The target is an AsnC family transcriptional regulator from Thermoprotei, possibly a single domain of it. The binder, an antibody Fv, meets a site formed by the start of a helix and neighbouring loops and strands.

Target sequence: MAAQETVVAYVILVVSVGQEYRILEEIKKLKEVKDAHIVYGEYDIIAQVEVDSIKKLENVIRSIRNIKGVLRSITLICSG

Starting design: VH: QITLKESGPTLVKPTQTLTLTCTFSGFSSSTDPLIVSWIRQPPGKALEWLASIYLEDIKVYNPSLKSRLTVTKDTSKNQVVLTMTNMDPVDTATYYCARLDETGFAYWGQGTLVTVSS VL: DIQMTQSPSSLSTSVGDRVTITCRASQDIEYAVAWYQQKPGKAPKLLIYDADELQSGVASRFSGSGSGTDFTFTISSLQPEDVATYFCQQLAKRPLTFGQGTKLEIK

Predicted complex (target, then binder):
């Protein structure tokens, strides 16, 4: 295998209220997103991201942040 | 096309429980997310969001009122029901149901005035 | 909770005048603001969303601007049918909260 290990991260989003379903659909179209859910509380969406490098993770996070209606994002990288 | 209408009592005595029904139509349940919300407006005052119910039957409540509120839905009847316990004269307001979409609250019922008095 | 503070509380002006109403959020809400018009005895009508987007079917004399904490709603040329109460609403965080409103009248 070329990569040392899979990088797993959880991306937690605050979105414009009412736009959760469209944003969830857009996030699910990203191949690196393995699972995603609307959540109810302080945050609105959680997405599980799996990539083979930190640089690829940065690209995915930027793509998510560029979705219209995403107001804030927090990335939690899993310890291996 | 998309319509919502509130129904229920217009006069309630203090300590009683209010039950309001929102009947809606014009939604495509397979492609249009159903986010129905209850919002009230005391006479001459600001609107106050009470609760929302989402497609997956997930319910979100205004924390200041959460202990008094219950929202449920019956999709076979196209209805959302709000129950608010322990009514007080300060709860006198026009109660609206509204649909939240990507633009905000684009669709509202006509509202129903609920008066709470002895 | 996010407080939305609206100014002025009331406004009396002439047909054809430019009307400006402001709304300030107690914390950064990016552009997650909507503006509504409400006439007596009626439900609110959505005019502006995402701070500056005009809702479908709304006259182009209505506009909005701002980001972060300071937001402005403008009627470029007041018409007689614009007599109403106007208010902002934030959609960044629950509980969803509304401004207290600006009552607009014609002299």
């Amino acid at each position: 295998m070329a990569a040392q290990e899979t990088v797993v991260a959880y991306v937690i989003l605050v979105v414009s209220v009412g736009q959760e379903y469209r944003i969830l659909e857009e996030i699910k179209k990203l191949k690196e997103v393995k699972d995603a859910h609307i959540v109810y509380g302080e945050y609105d969406i959680i997405a599980q991201v799996e990539v083979d490098s930190i640089k690829k993770l940065e690209n995915v996070i930027r793509s998510i942040r560029n979705i219209k209606g995403v107001l804030r994002s927090i990335t939690l990288i899993c310890s291996g | 096309q998309i319509t919502l209408k509130e129904s229920g009592p217009t006069l309630v005595k203090p300590t009683q429980t209010l039950t309001l029904t929102c009947t809606f139509s014009g939604f495509s349940s397979s492609t249009d997310p159903l986010i129905v919300s209850w919002i009230r407006q005391p006479p001459g005052k600001a609107l106050e969001w009470l609760a929302s119910i989402y497609l997956e039957d997930i319910k979100v409540y205004n924390p200041s009122l959460k202990s008094r509120l219950t929202v449920t839905k019956d999709t076979s009847k196209n209805q959302v029901v709000l129950t608010m316990t322990n009514m007080d004269p300060v709860d006198t307001a026009t109660y609206y149901c509204a649909r939240l979409d990507e633009t905000g609250f684009a669709y509202w019922g006509q509202g129903t005035l609920v008066t709470v008095s002895s | 909770d996010i407080q939305m503070t609206q100014s002025p509380s009331s406004l009396s002006t002439s047909v054809g005048d430019r009307v400006t109403i402001t709304c300030r959020a107690s914390q950064d809400i990016e552009y997650a603001v909507a503006w509504y018009q409400q006439k007596p005895g009626k439900a609110p009508k959505l005019l502006i969303y995402d701070a500056d987007e005009l809702q479908s079917g709304v006259a182009s004399r209505f506009s909005g601007s701002g980001s972060g904490t300071d937001f402005t709603f403008t009627i470029s040329s007041l018409q007689p049918e614009d007599v109403a109460t106007y208010f902002c609403q934030q959609l960044a965080k629950r509980p969803l909260t509304f401004g207290q409103g600006t009552k607009l009248e014609i002299k």

All structures and outcomes here are computed, and none has been confirmed by experiment. Binder residues carry H: or L: for the heavy or light chain, target residues have no prefix, and numbering is sequential along each chain.

At the start, the heavy chain surrounds Tyr21 on the helix and reaches Tyr40 in a loop, while the light chain meets Val17, Lys68 and Leu71. Each trial mutates the working design, meaning the best so far.

## Trial 1: Both CDR3 loops

H:Leu100His + H:Glu102Leu + L:Arg94Asn replaces a leucine against Val17 and Gly18, a glutamate paired with Arg22, and an arginine paired with Glu20 and Asp44. Given these mutations, binding is expected to be greatly diminished, and they are dropped. No reliable complex emerges, perhaps because salt bridges and nonpolar packing are removed together.

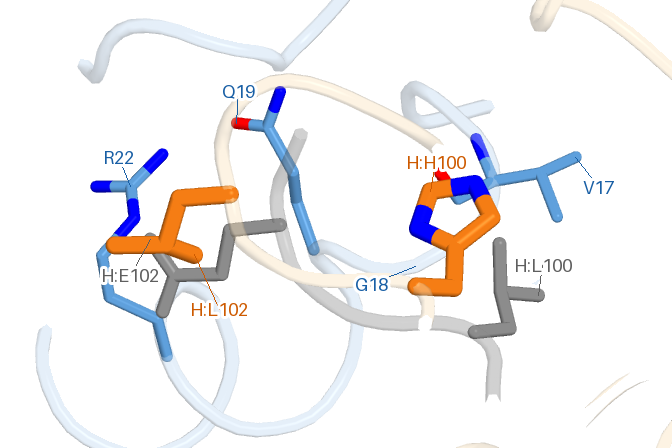
H:Glu102Leu and H:Leu100His near Val17 and Arg22, with old side chains gray, new ones orange and target residues blue. These views use one predicted model apiece and draw its polar contacts as dashes; the discussion ignores those that don't recur across predictions.

## Trial 2: Larger side chains

In H:Val36Leu + H:Val60Tyr + L:Ala32Leu + L:Ala92Leu, H:Val36 has no steady contact, H:Val60 touches Tyr40, and both alanines graze the target around Leu71. The predicted outcome is a gain of affinity, and this becomes the working design.

L:Leu32 now rests against Ser16 and L:Leu92 against Leu71, while H:Tyr60 stays on Tyr40 and H:Leu36 remains off the interface. Fuller packing plausibly outweighs the accompanying loss of the salt bridge from H:Glu102 to Arg22.

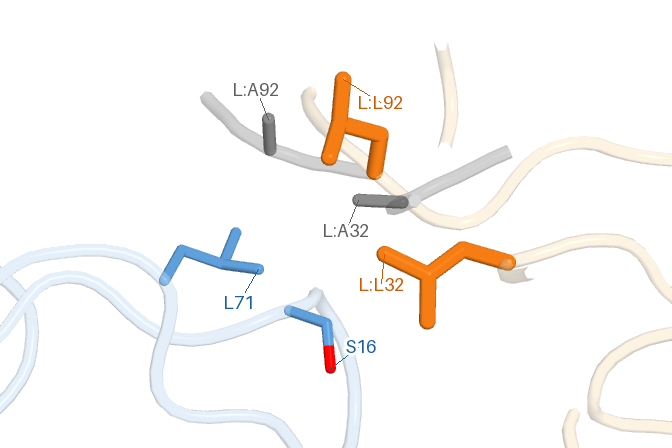
L:Ala92Leu and L:Ala32Leu beside Ser16 and Leu71.

## Trial 3: CDR-L1 and CDR-L3

L:Tyr31Lys + L:Leu91Ile + L:Arg94Lys changes residues that contact Lys68 and Gly69, the Val17 backbone, and Val17 and Glu20, respectively. The modelled consequence is severely weakened binding, so the working design stands. The variant cannot be placed confidently. Lysine may be repelled by Lys68, or may poorly mimic arginine's broad hydrogen-bonding group.

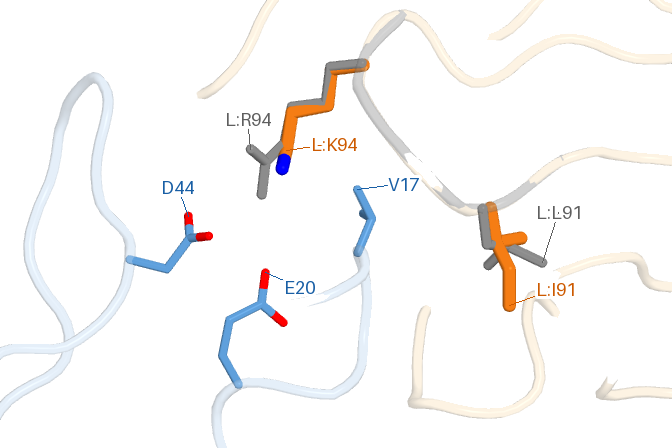
L:Arg94Lys and L:Leu91Ile overlaid on the working design's pose, near Val17, Glu20 and Asp44.

## Trial 4: Smaller side chains

H:Leu34Val + L:Tyr31Ser trims a leucine on Tyr21 and a tyrosine that lies against Lys68 and hydrogen-bonds to the Gly69 backbone. With both in place, predicted binding is stronger, and they are kept.

Both new residues only brush the target, and H:Leu100 loses Val17, but H:Tyr60 gains a hydrogen bond to the Gly41 backbone. The benefit may therefore come from a small shift in how the antibody sits.

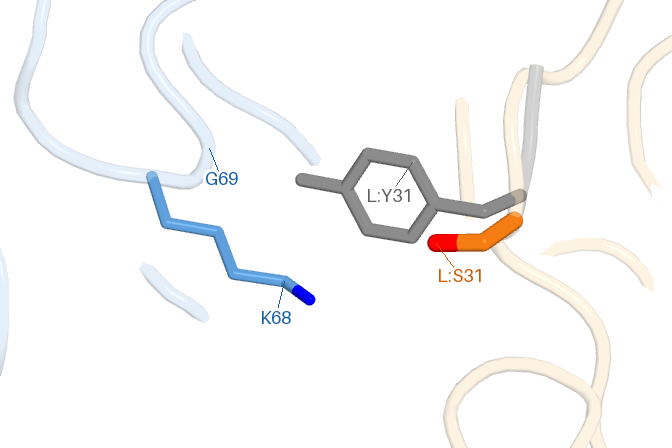
L:Tyr31Ser beside Lys68 and Gly69.

## Trial 5: Charge and bulk

H:Ile35Arg + L:Asp50Thr + L:Leu91Phe + L:Arg94Lys alters the partners of Tyr21, Lys68, Val17, and the acidic pair Glu20 and Asp44, respectively. Given this set, binding is expected to fall sharply, and it is discarded. No dependable pose results. Burying an arginine beside Tyr21 and disturbing the salt bridges are both plausible costs.

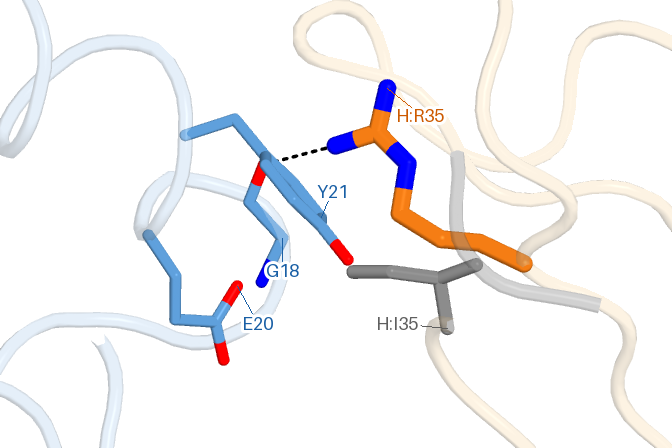
H:Ile35Arg near Gly18, Glu20 and Tyr21.

## Trial 6: Tyrosine and serine

L:Ser31Tyr + L:Lys93Ser replaces residues that skim Lys68 and Val17. The prediction is essentially no change in affinity, so the working design stays. The tyrosine regains Lys68 and Gly69, while L:Ser93 still skims Val17. Those restored contacts seem to add little, unless the two mutations cancel.

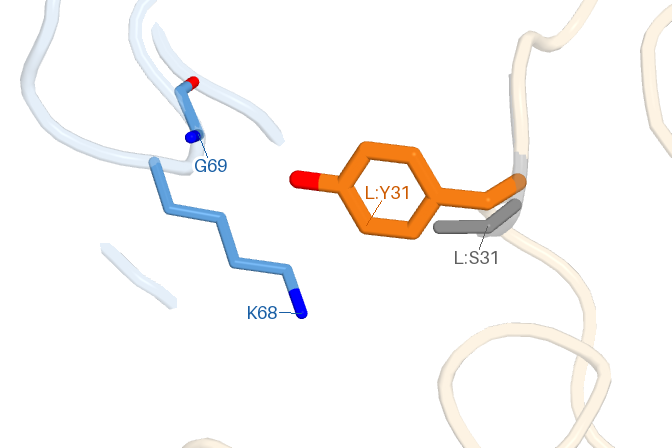
L:Ser31Tyr beside Lys68 and Gly69.

## Trial 7: Related side chains

In H:Glu56Asp + H:Ile58Leu + L:Leu91Phe, the glutamate hydrogen-bonds to Tyr21 and touches Ile38, the isoleucine spans Ile38, Val39 and Tyr40, and the leucine bonds backbone to backbone with Val17. The computed consequence is weakened binding, and the set is dropped.

L:Phe91 keeps the backbone bond, but H:Asp56 hardly reaches Tyr21, H:Leu58 holds only Tyr40, and the Gly41 bond disappears. Length and branching appear to matter even when chemical class is preserved.

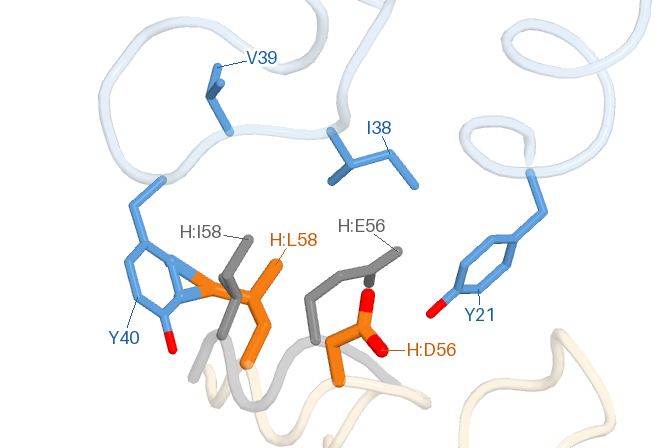
H:Ile58Leu and H:Glu56Asp near Tyr21, Ile38, Val39 and Tyr40.

## Trial 8: CDR-H2 and CDR-L3

H:Ile58Leu + H:Tyr60Val + L:Leu91Phe + L:Leu92Ala changes the pair covering Ile38 through Gly41 and the pair meeting Val17 and Leu71. With these in place, predicted binding is far weaker, and none is kept. Valine has no hydroxyl to offer Gly41, alanine scarcely reaches Leu71, and H:Glu56 loses Ile38, so two patches probably loosen at once.

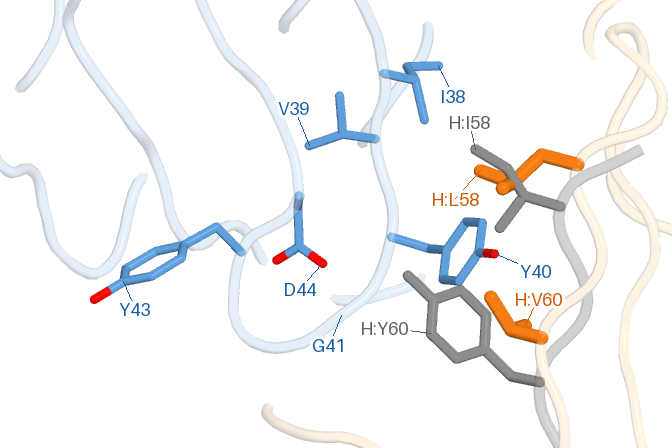
H:Ile58Leu and H:Tyr60Val along Ile38 through Gly41.

## Trial 9: Four loops

H:Leu55Trp + H:Glu102Asn + L:Glu30Trp + L:Leu91Val replaces three residues with backbone bonds to Tyr21, Gln19 and Val17, plus L:Glu30, which grazes Leu71. Given these mutations, diminished binding is expected, and the working design stands. All three bonds survive and L:Trp30 settles against Leu71, so the contacts do not explain the decline.

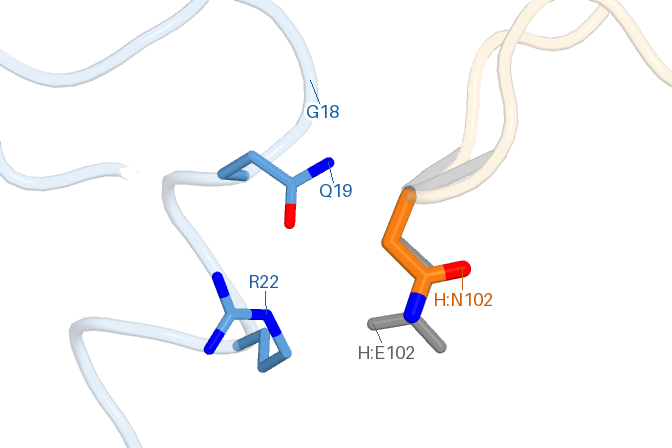
H:Glu102Asn near Gly18, Gln19 and Arg22.

## Trial 10: CDR-H1 and CDR-H3

H:Val34Leu + H:Glu102Asn changes a valine that brushes Tyr21 and the glutamate whose backbone bonds to Gln19. The predicted outcome is a loss of affinity, and both are dropped. Local contacts persist, but H:Glu56 loses Ile38 and H:Tyr60 loses Gly41. The Gly41 bond first appeared along with H:Val34, which suggests an indirect role for that valine, though neither mutation is tested alone.

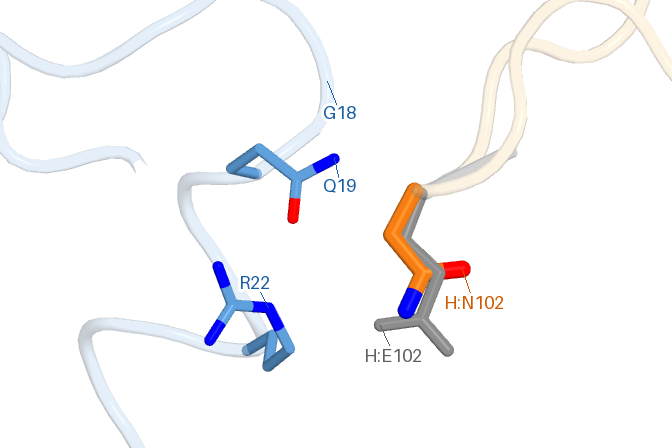
H:Glu102Asn with Gly18, Gln19 and Arg22.

## Trial 11: Acidic groups

H:Ile58Glu + L:Asp50Gly replaces the isoleucine on Ile38 through Tyr40 and the aspartate paired with Lys68. The modelled consequence is much weaker binding, so neither is kept. H:Glu58 retains only Tyr40 and the salt bridge vanishes. New Tyr40 contacts from H:Tyr54 and H:Glu56 apparently cannot offset those losses and a charge on a nonpolar patch.

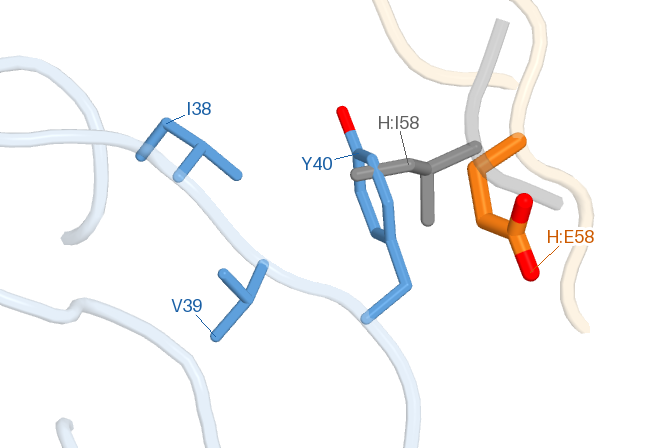
H:Ile58Glu beside Ile38, Val39 and Tyr40.

## Trial 12: Polar replacements

H:Leu55Lys + H:Glu102Asp + L:Ser31Tyr + L:Leu92Asn alters residues with backbone bonds to Tyr21 and Gln19, a faint Lys68 contact, and packing against Leu71. With this set in place, predicted binding is far weaker, and it is discarded. The pose is too uncertain to interpret, although making two leucines polar may sacrifice useful hydrophobic surface.

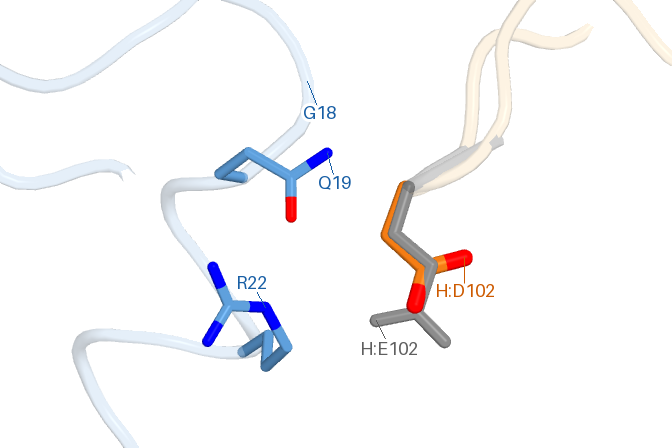
H:Glu102Asp overlaid on the working design's pose, near Gln19 and Arg22.

## Trial 13: Around Tyr21 and Leu71

H:Pro33Met + L:Ser31Gln + L:Leu92Phe enlarges the proline on Tyr21, the serine near Lys68 and the leucine on Leu71. Given these changes, binding is expected to decline, and the working design stays. Methionine and phenylalanine keep the same partners, while glutamine has no steady one. The contacts explain little, though losing proline's rigidity could contribute.

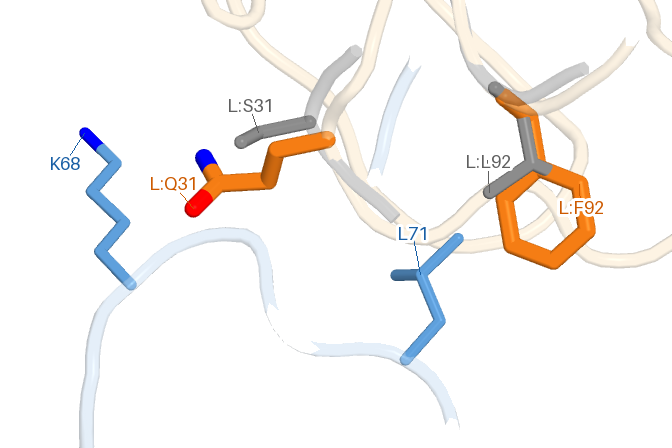
L:Leu92Phe and L:Ser31Gln near Lys68 and Leu71.

## Trial 14: Heavy-chain loops

In H:Ser29Leu + H:Asp101Glu + H:Glu102Pro, the serine has no steady contact, the aspartate grazes Gly18, and the glutamate's backbone bonds to Gln19. The predicted outcome is a gain of affinity, and all three are carried forward.

H:Pro102 keeps that bond and leans on Arg22, while the other two add no contacts. Nearby, H:Ile35 gains Gly18 and H:Leu100 regains Val17. Proline may hold CDR-H3 in a closer-fitting shape, but its contribution is not isolated.

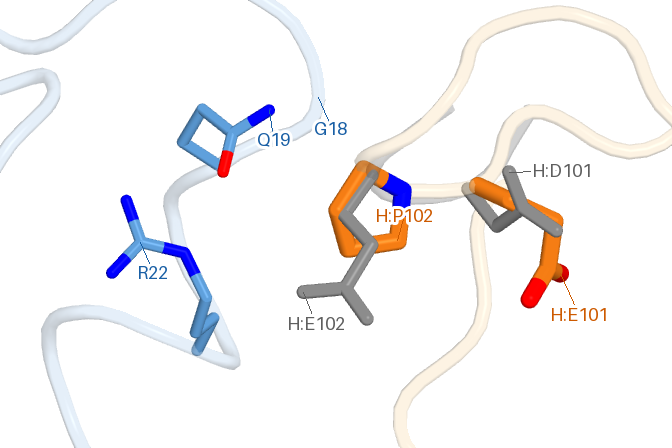
H:Glu102Pro and H:Asp101Glu near Gly18, Gln19 and Arg22.

## Trial 15: Facing the helix

H:Pro33Ala + H:Tyr54Asp + H:Glu101Ala replaces two rings on Tyr21 and a glutamate skimming Gly18. The tyrosine also hydrogen-bonds to Glu20. The computed consequence is greatly weakened binding, and the set is dropped. No convincing complex forms, plausibly because aspartate repels Glu20 while Tyr21 loses its cover.

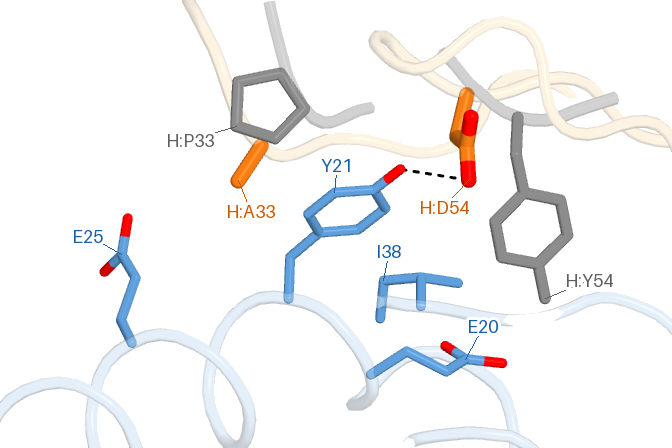
H:Tyr54Asp and H:Pro33Ala near Glu20 and Tyr21.

## Trial 16: Aromatic rings

H:Pro33Trp + H:Tyr60Ser + L:Glu30Ile changes the proline on Tyr21, the tyrosine on Tyr40 and Gly41, and a glutamate grazing Leu71. With these in place, predicted binding is much weaker, and none is kept. Tryptophan adds Glu25 and isoleucine still only grazes Leu71, but H:Ser60 loses the target, a likely cost. Contacts from H:Glu56 to Ile38 and L:Ser31 to Lys68 also go.

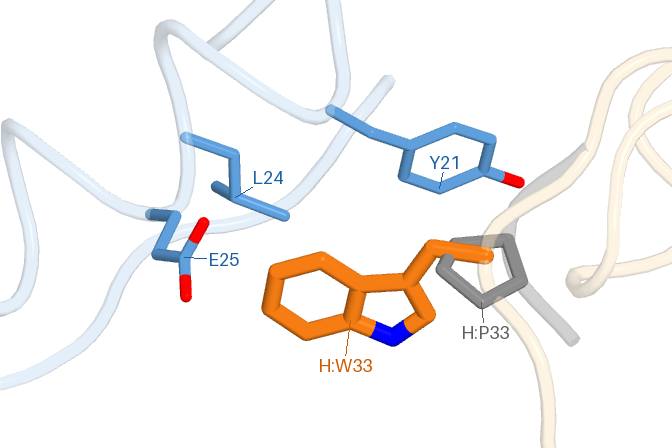
H:Pro33Trp near Tyr21, Leu24 and Glu25.

## Trial 17: A CDR-H2 pair

H:Ile58Leu + H:Tyr60Val revisits the residues covering Ile38 through Gly41. Given this pair, binding is expected to be greatly diminished, and the working design stands. H:Leu58 holds only Tyr40, H:Val60 has no steady contact, and the same secondary Ile38 and Lys68 contacts disappear. Because these two mutations suffice without the light-chain changes of trial 8, this patch looks central to the interface.

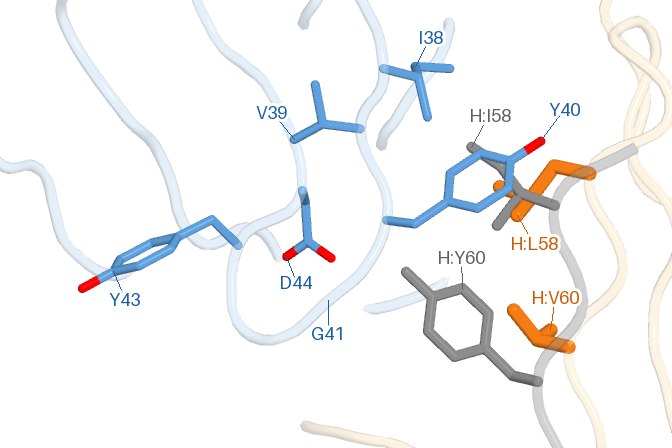
H:Ile58Leu and H:Tyr60Val beside Ile38, Val39, Tyr40 and Gly41.

## The resulting design

The best design comes from trial 14 and also carries the mutations of trials 2 and 4. It is predicted to bind far better than the start, with a confidently modelled interface.

Final design: VH: QITLKESGPTLVKPTQTLTLTCTFSGFSLSTDPVILSWIRQPPGKALEWLASIYLEDIKYYNPSLKSRLTVTKDTSKNQVVLTMTNMDPVDTATYYCARLEPTGFAYWGQGTLVTVSS VL: DIQMTQSPSSLSTSVGDRVTITCRASQDIESLVAWYQQKPGKAPKLLIYDADELQSGVASRFSGSGSGTDFTFTISSLQPEDVATYFCQQLLKRPLTFGQGTKLEIK

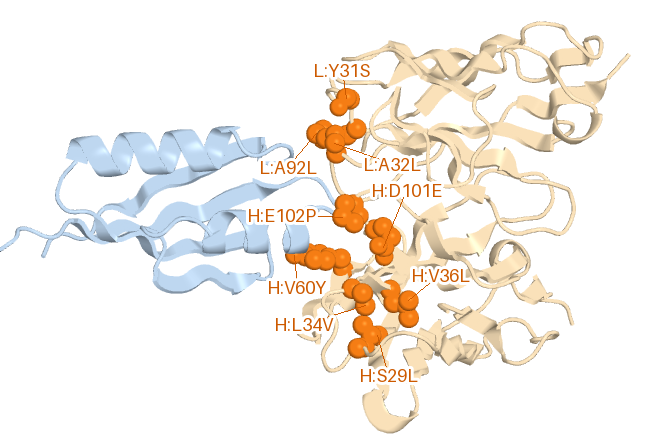
The whole final complex, with the target pale blue, the binder pale orange and side chains that differ from the start as orange spheres.

## What this target wants

The predictions favor close coverage of Ile38 through Gly41 by a branched, nonpolar H:Ile58 and an aromatic, hydrogen-bonding H:Tyr60. Around Tyr21 they favor compact nonpolar H:Pro33 and H:Ile35, the ring of H:Tyr54 and the reach of H:Glu56. Leucines at H:100, L:96, L:32 and L:92 suit Val17, Ser16 and Leu71, while L:Arg94 complements Glu20 and Asp44, and L:Asp50 complements Lys68. H:Leu55, H:Pro102 and L:Leu91 supply backbone hydrogen bonds.

Since mutations always come in groups, these individual preferences remain inferences. The predictions argue against shrinking H:60 or L:92, reshaping H:58, adding charge at H:35, H:54 or H:58, and disturbing the light-chain salt bridges. Every set that replaces H:Pro33 or L:Leu91 also lowers predicted binding, even when their contacts survive, so both are best left in place.